User: The target is a bacterial plasmid stabilization protein: MRVLIFDKSFRRALKRCCKNRPKLQAKVLETLSQLEIDPFSPILKAHKLQGELQGLWSCSVEYDFRIVFYFQKLEDEEEEAIVLVDVDTHDEVY
The starting nanobody, numbered sequentially along its chain, is: QVQLVESGGGLVQTGDSLRLSCAASGRTFIIKIMGWFRQAPGKERELVAAIYVGVGFIYYADFAKGRFTISRDNAKNMLYLRMSSLKPEDTAVYYCAAGSNYLLSGGIDGYDYWGQGTQVTVSS
Where do they meet?

Expert: At a largely helical face of the target, bordered by strand residues Leu4 and Phe6. In the binder's CDR2, Phe57 lies against target Leu14, Cys18, Gln25, Val28 and Leu29, Val55 against Phe6 and Leu14, and Tyr52 against Leu29. In CDR3, Tyr102 meets target Leu29 and Leu32, and Leu103 meets Glu30 and Ser33. CDR1's Lys32 forms a salt bridge with target Glu36. All structures and mutation effects here come from computer prediction, not measurement.

User: Is Y52F with F57M tolerated without loss of affinity?

Expert: No, predicted affinity falls sharply. The mutant has no reliable pose. Binder Tyr52 loses only a hydroxyl, while Phe57 trades its broadly packed ring for a flexible chain, making F57M the likelier cause.

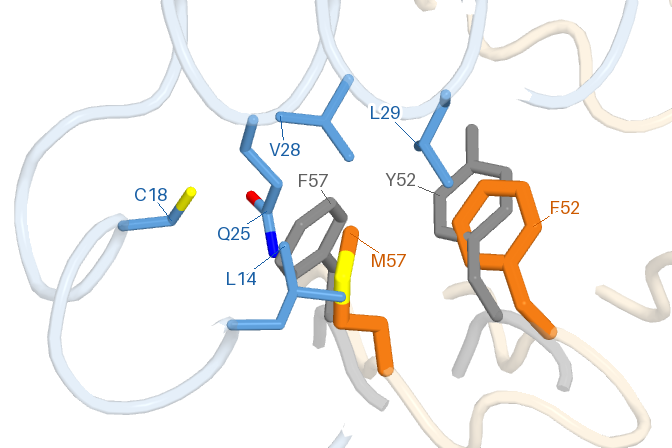
F57M and Y52F near target Leu14, Val28 and Leu29, with old side chains gray, new ones orange and target residues blue. The close-ups each come from a single predicted structure, whose polar contacts are dashed; some don't hold up in repeat predictions, and the text doesn't count them.

User: Is F57L with L103F likely to gain or lose affinity?

Expert: Likely to lose a great deal, with no dependable placement on the target. Leucine may underfill Phe57's site, or the new ring at 103 may sit poorly against target Glu30 and Ser33.

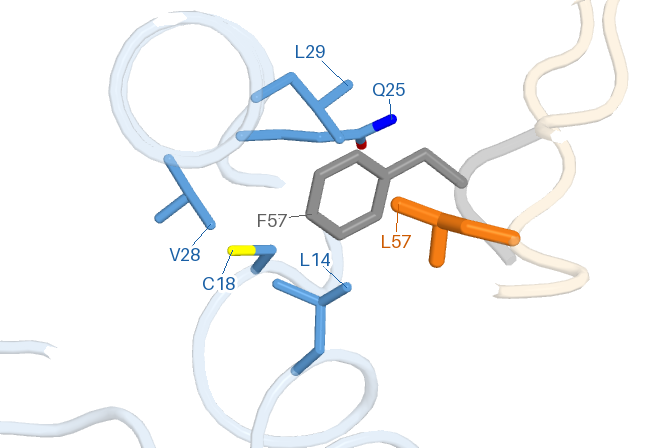
F57L beside target Leu14, Cys18, Val28 and Leu29.

User: What would you anticipate from G54L with F57L?

Expert: A steep predicted decline, again without a convincing pose. Binder Gly54 only grazes target Phe6 and Arg11, so leucine might crowd them, but losing the ring at 57 is the recurring feature.

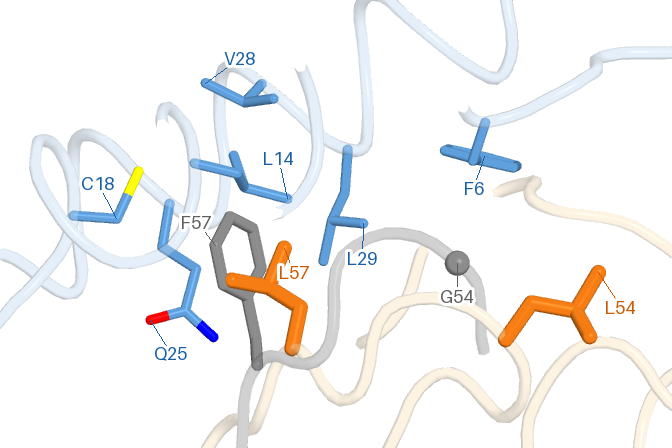
F57L and G54L with target Phe6, Leu14 and Leu29.

User: Does affinity survive F57L with Y102W?

Expert: No, the expected loss is large, and the binder's position becomes uncertain. Both mutations alter rings that rest on target Leu29, shrinking one and enlarging the other.

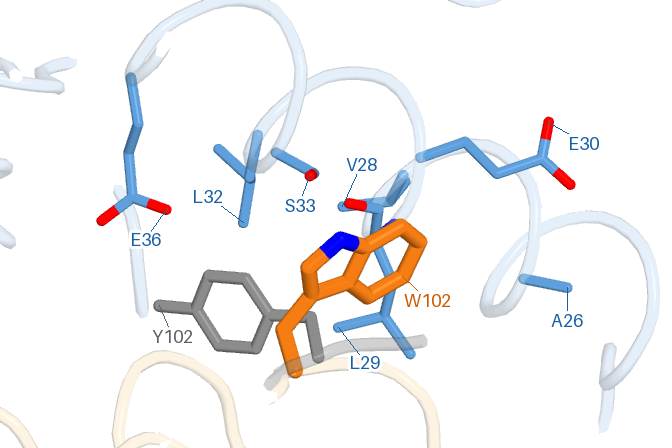
Y102W, overlaid on the parent's pose, near target Leu29, Leu32 and Glu36.

User: Assess Y102W with L103M: gain or loss?

Expert: Likely a loss. Methionine keeps Leu103's partners, while tryptophan adds target Leu4, Phe6, Ser33 and a hydrogen bond to Glu36 to the tyrosine's contacts. Those contacts don't explain the decline. The pose survives with Trp102, though, which suggests F57L unsettles the previous mutant.

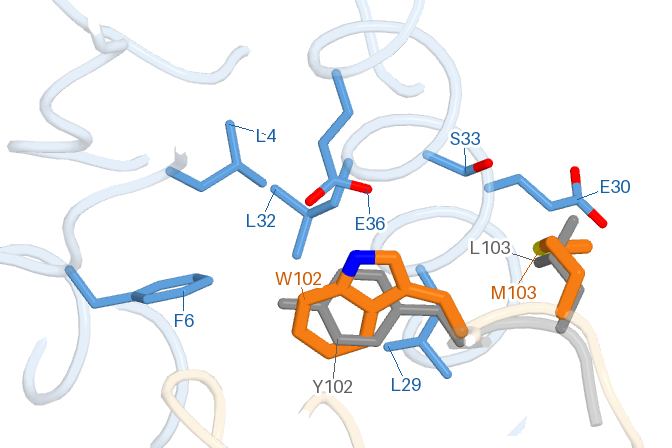
Y102W and L103M with target Phe6, Leu29, Glu30, Ser33 and Glu36.

User: What outcome would you expect for G54D with Y102G?

Expert: A severe drop in modelled binding, with no settled pose. Glycine removes the side chain covering target Leu29 and Leu32, a plausible cause, although the aspartate at 54 may contribute.

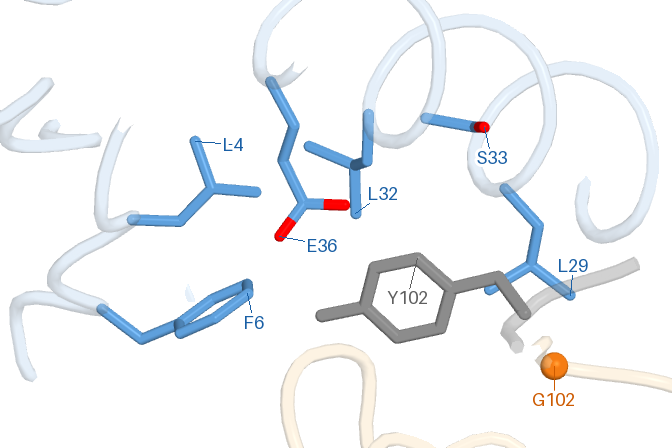
Y102G, superimposed on the parent's pose, near target Leu29 and Leu32.

User: Is G54S with Y102K tolerated?

Expert: No, predicted affinity is far lower, and no trustworthy complex emerges. Serine is a small addition, whereas lysine replaces a ring with a charged chain beside the target's leucines. That patch probably prefers an aromatic partner.

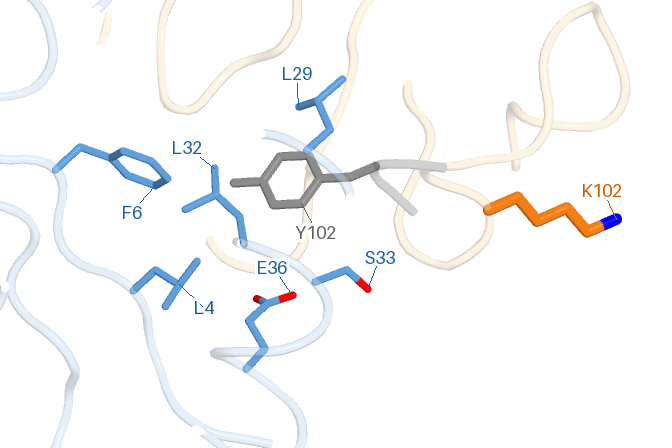
Y102K, placed on the parent's pose, near target Leu29, Leu32 and Glu36.

User: Would K32R with Y52F gain or lose affinity?

Expert: Likely neither; affinity probably holds. Arginine preserves the salt bridge to target Glu36, and phenylalanine still rests on Leu29. The hydroxyl at 52 seems dispensable, pointing to F57M in the first mutant. With no advantage here, the parent sequence remains the starting one.

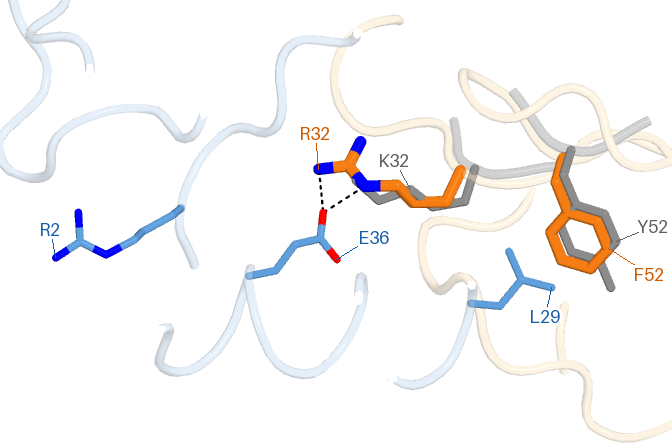
K32R and Y52F with target Arg2, Leu29 and Glu36.

User: If you tried V53I with F57H, what would you anticipate?

Expert: A large computed decline, with no well-defined pose. Binder Val53 hardly reaches target Phe6, so position 57 is the stronger suspect. Histidine is aromatic but smaller and more polar, probably a poor match for that greasy site.

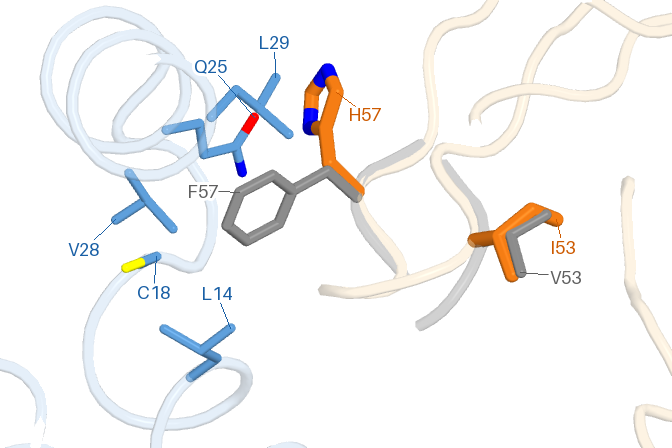
F57H and V53I, overlaid on the parent's pose, with target Leu14, Val28 and Leu29.

User: Can the binder take G54F with F57L without losing affinity?

Expert: No, predicted binding weakens greatly, and the docking is unresolved. A ring at 54, near target Phe6, does not appear to make up for the one removed at 57.

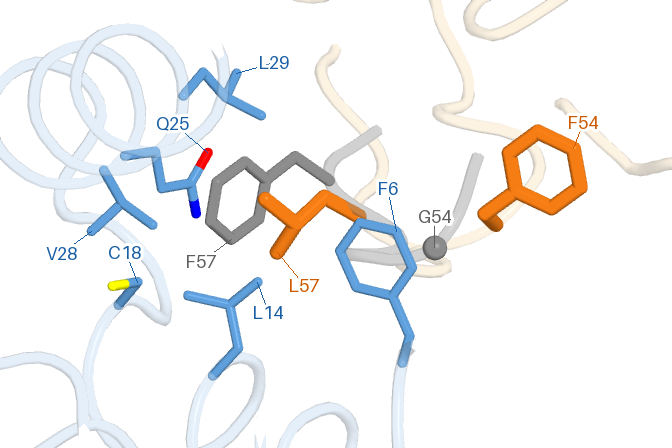
F57L and G54F with target Phe6, Leu14 and Leu29.

User: Is V53I with G54E likely to gain or lose?

Expert: Likely to gain affinity. Binder Ile53 has no consistent target contact, but Glu54 packs against Phe6, which glycine only brushed, and brings a negative charge near Arg11. That suggests glutamate helps, although the two mutations aren't separated. This mutant becomes the parent sequence.

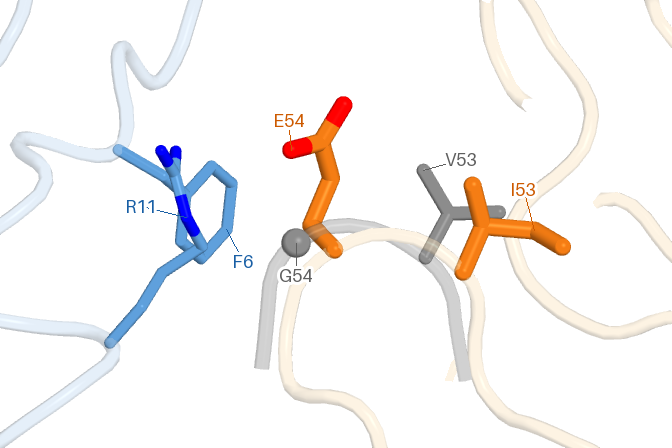
G54E and V53I beside target Phe6 and Arg11.

User: What would you expect from L104Y with I108P?

Expert: An improvement in predicted binding. Neither CDR3 position steadily touches the target before or after, so contacts don't explain it. Proline might stiffen the loop, but that is conjecture. Both mutations join the parent sequence.

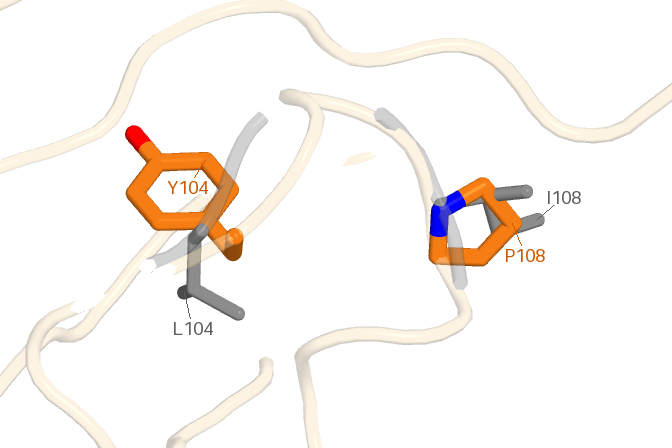
L104Y and I108P, with no target residue close enough to draw.

User: Is Y52F with N101S tolerated?

Expert: Yes, and predicted affinity even improves. Phe52 lies on target Leu29 as tyrosine does, and position 101 makes no lasting contact either way. Y52F is neutral alongside K32R, so serine or the changed background may matter; the contacts can't say. Both are carried forward.

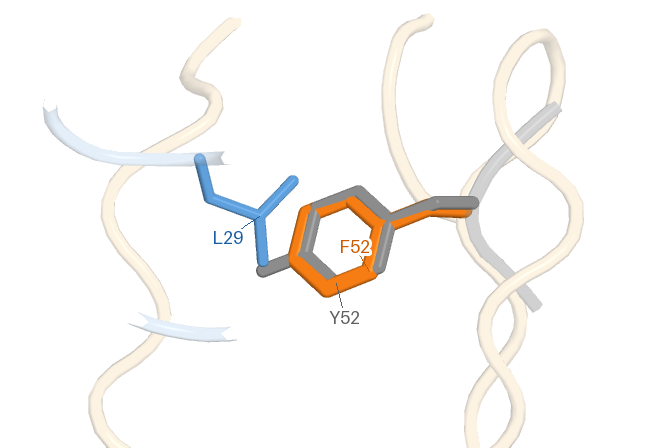
Y52F against target Leu29.

User: Assess V55L with Y59F for gain or loss.

Expert: Likely a large loss. Leucine keeps Val55's contacts with target Phe6 and Leu14 and extends to Leu29 and Leu32, possibly crowding the interface. In the parent sequence, binder Tyr59 hydrogen-bonds to target Gln25; phenylalanine cannot, and lies against Leu29 instead. Either change could be costly.

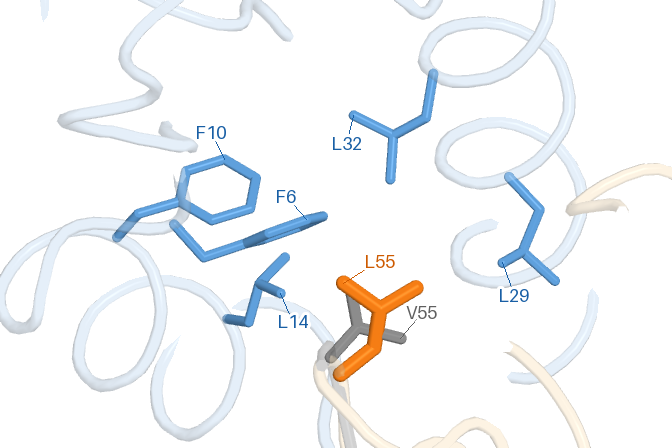
V55L among target Phe6, Phe10, Leu14, Leu29 and Leu32.

User: What do you anticipate for V55L with L103R?

Expert: A predicted decline. Leu55 reaches the same extra leucines. Arginine gives up Leu103's packing on target Glu30 and Ser33, only skimming Ser33 and forming no salt bridge with Glu30. V55L is common to this mutant and the previous one, but is never tested alone.

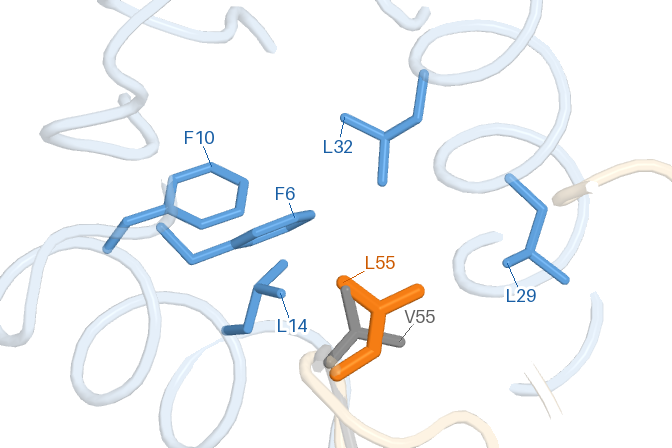
V55L with target Phe6, Leu14, Leu29 and Leu32.

User: Is E54D with F57Y tolerated without loss of affinity?

Expert: No, the computed loss is large. In the parent sequence, Glu54 forms a salt bridge with target Arg11; the shorter aspartate keeps Phe6 but loses that bridge. Tyr57 loses target Leu14, perhaps because its hydroxyl suits the nonpolar site poorly. Binder Tyr59's hydrogen bond to Gln25 also disappears.

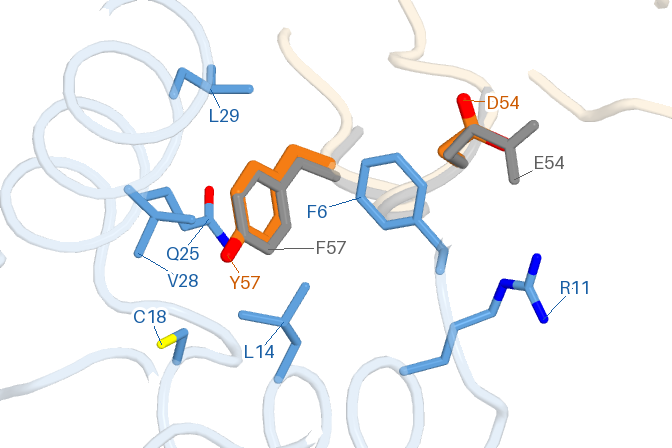
F57Y and E54D with target Phe6, Arg11, Leu14, Gln25 and Leu29.

User: Which design comes out best overall?

Expert: The one carrying Y52F, V53I, G54E, N101S, L104Y and I108P, which has a confidently modelled interface and is predicted to bind far better than the start: QVQLVESGGGLVQTGDSLRLSCAASGRTFIIKIMGWFRQAPGKERELVAAIFIEVGFIYYADFAKGRFTISRDNAKNMLYLRMSSLKPEDTAVYYCAAGSSYLYSGGPDGYDYWGQGTQVTVSS

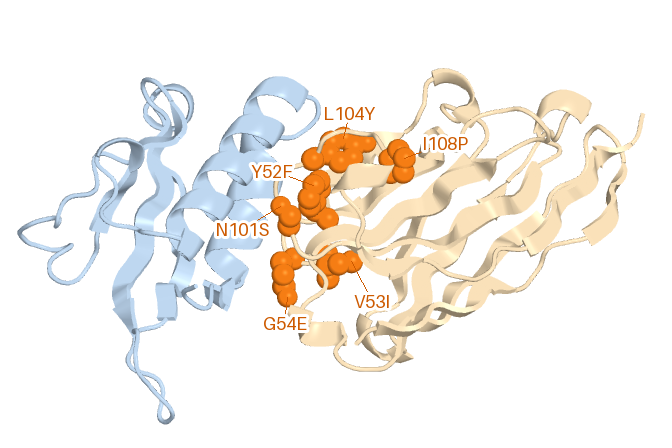
The final complex, with the target pale blue, the binder pale orange and the changed side chains as orange spheres.

User: What does this target want from a binder?

Expert: The predictions favor aromatic and other nonpolar side chains over its leucine-rich face, with polar partners around the edge. Keep binder Phe57 against target Leu14, Cys18, Val28 and Leu29, since every mutant replacing it fares far worse. Keep Tyr102, which in the final design spans target Leu4, Leu29, Leu32, Ser33 and Glu36. Compact Val55, leucine at 103 and a ring at 52 complete the packing.

At the edge, they favor a positive residue at binder position 32 for target Glu36, a glutamate at 54 long enough to reach Arg11, and Tyr59's hydroxyl for Gln25. Loop positions away from the target are also worth varying.

Because the mutations come in pairs, individual effects are inferred. On that evidence, avoid smaller or more polar residues at 57, glycine or lysine at 102, and extra bulk at 55 chosen merely to add contacts.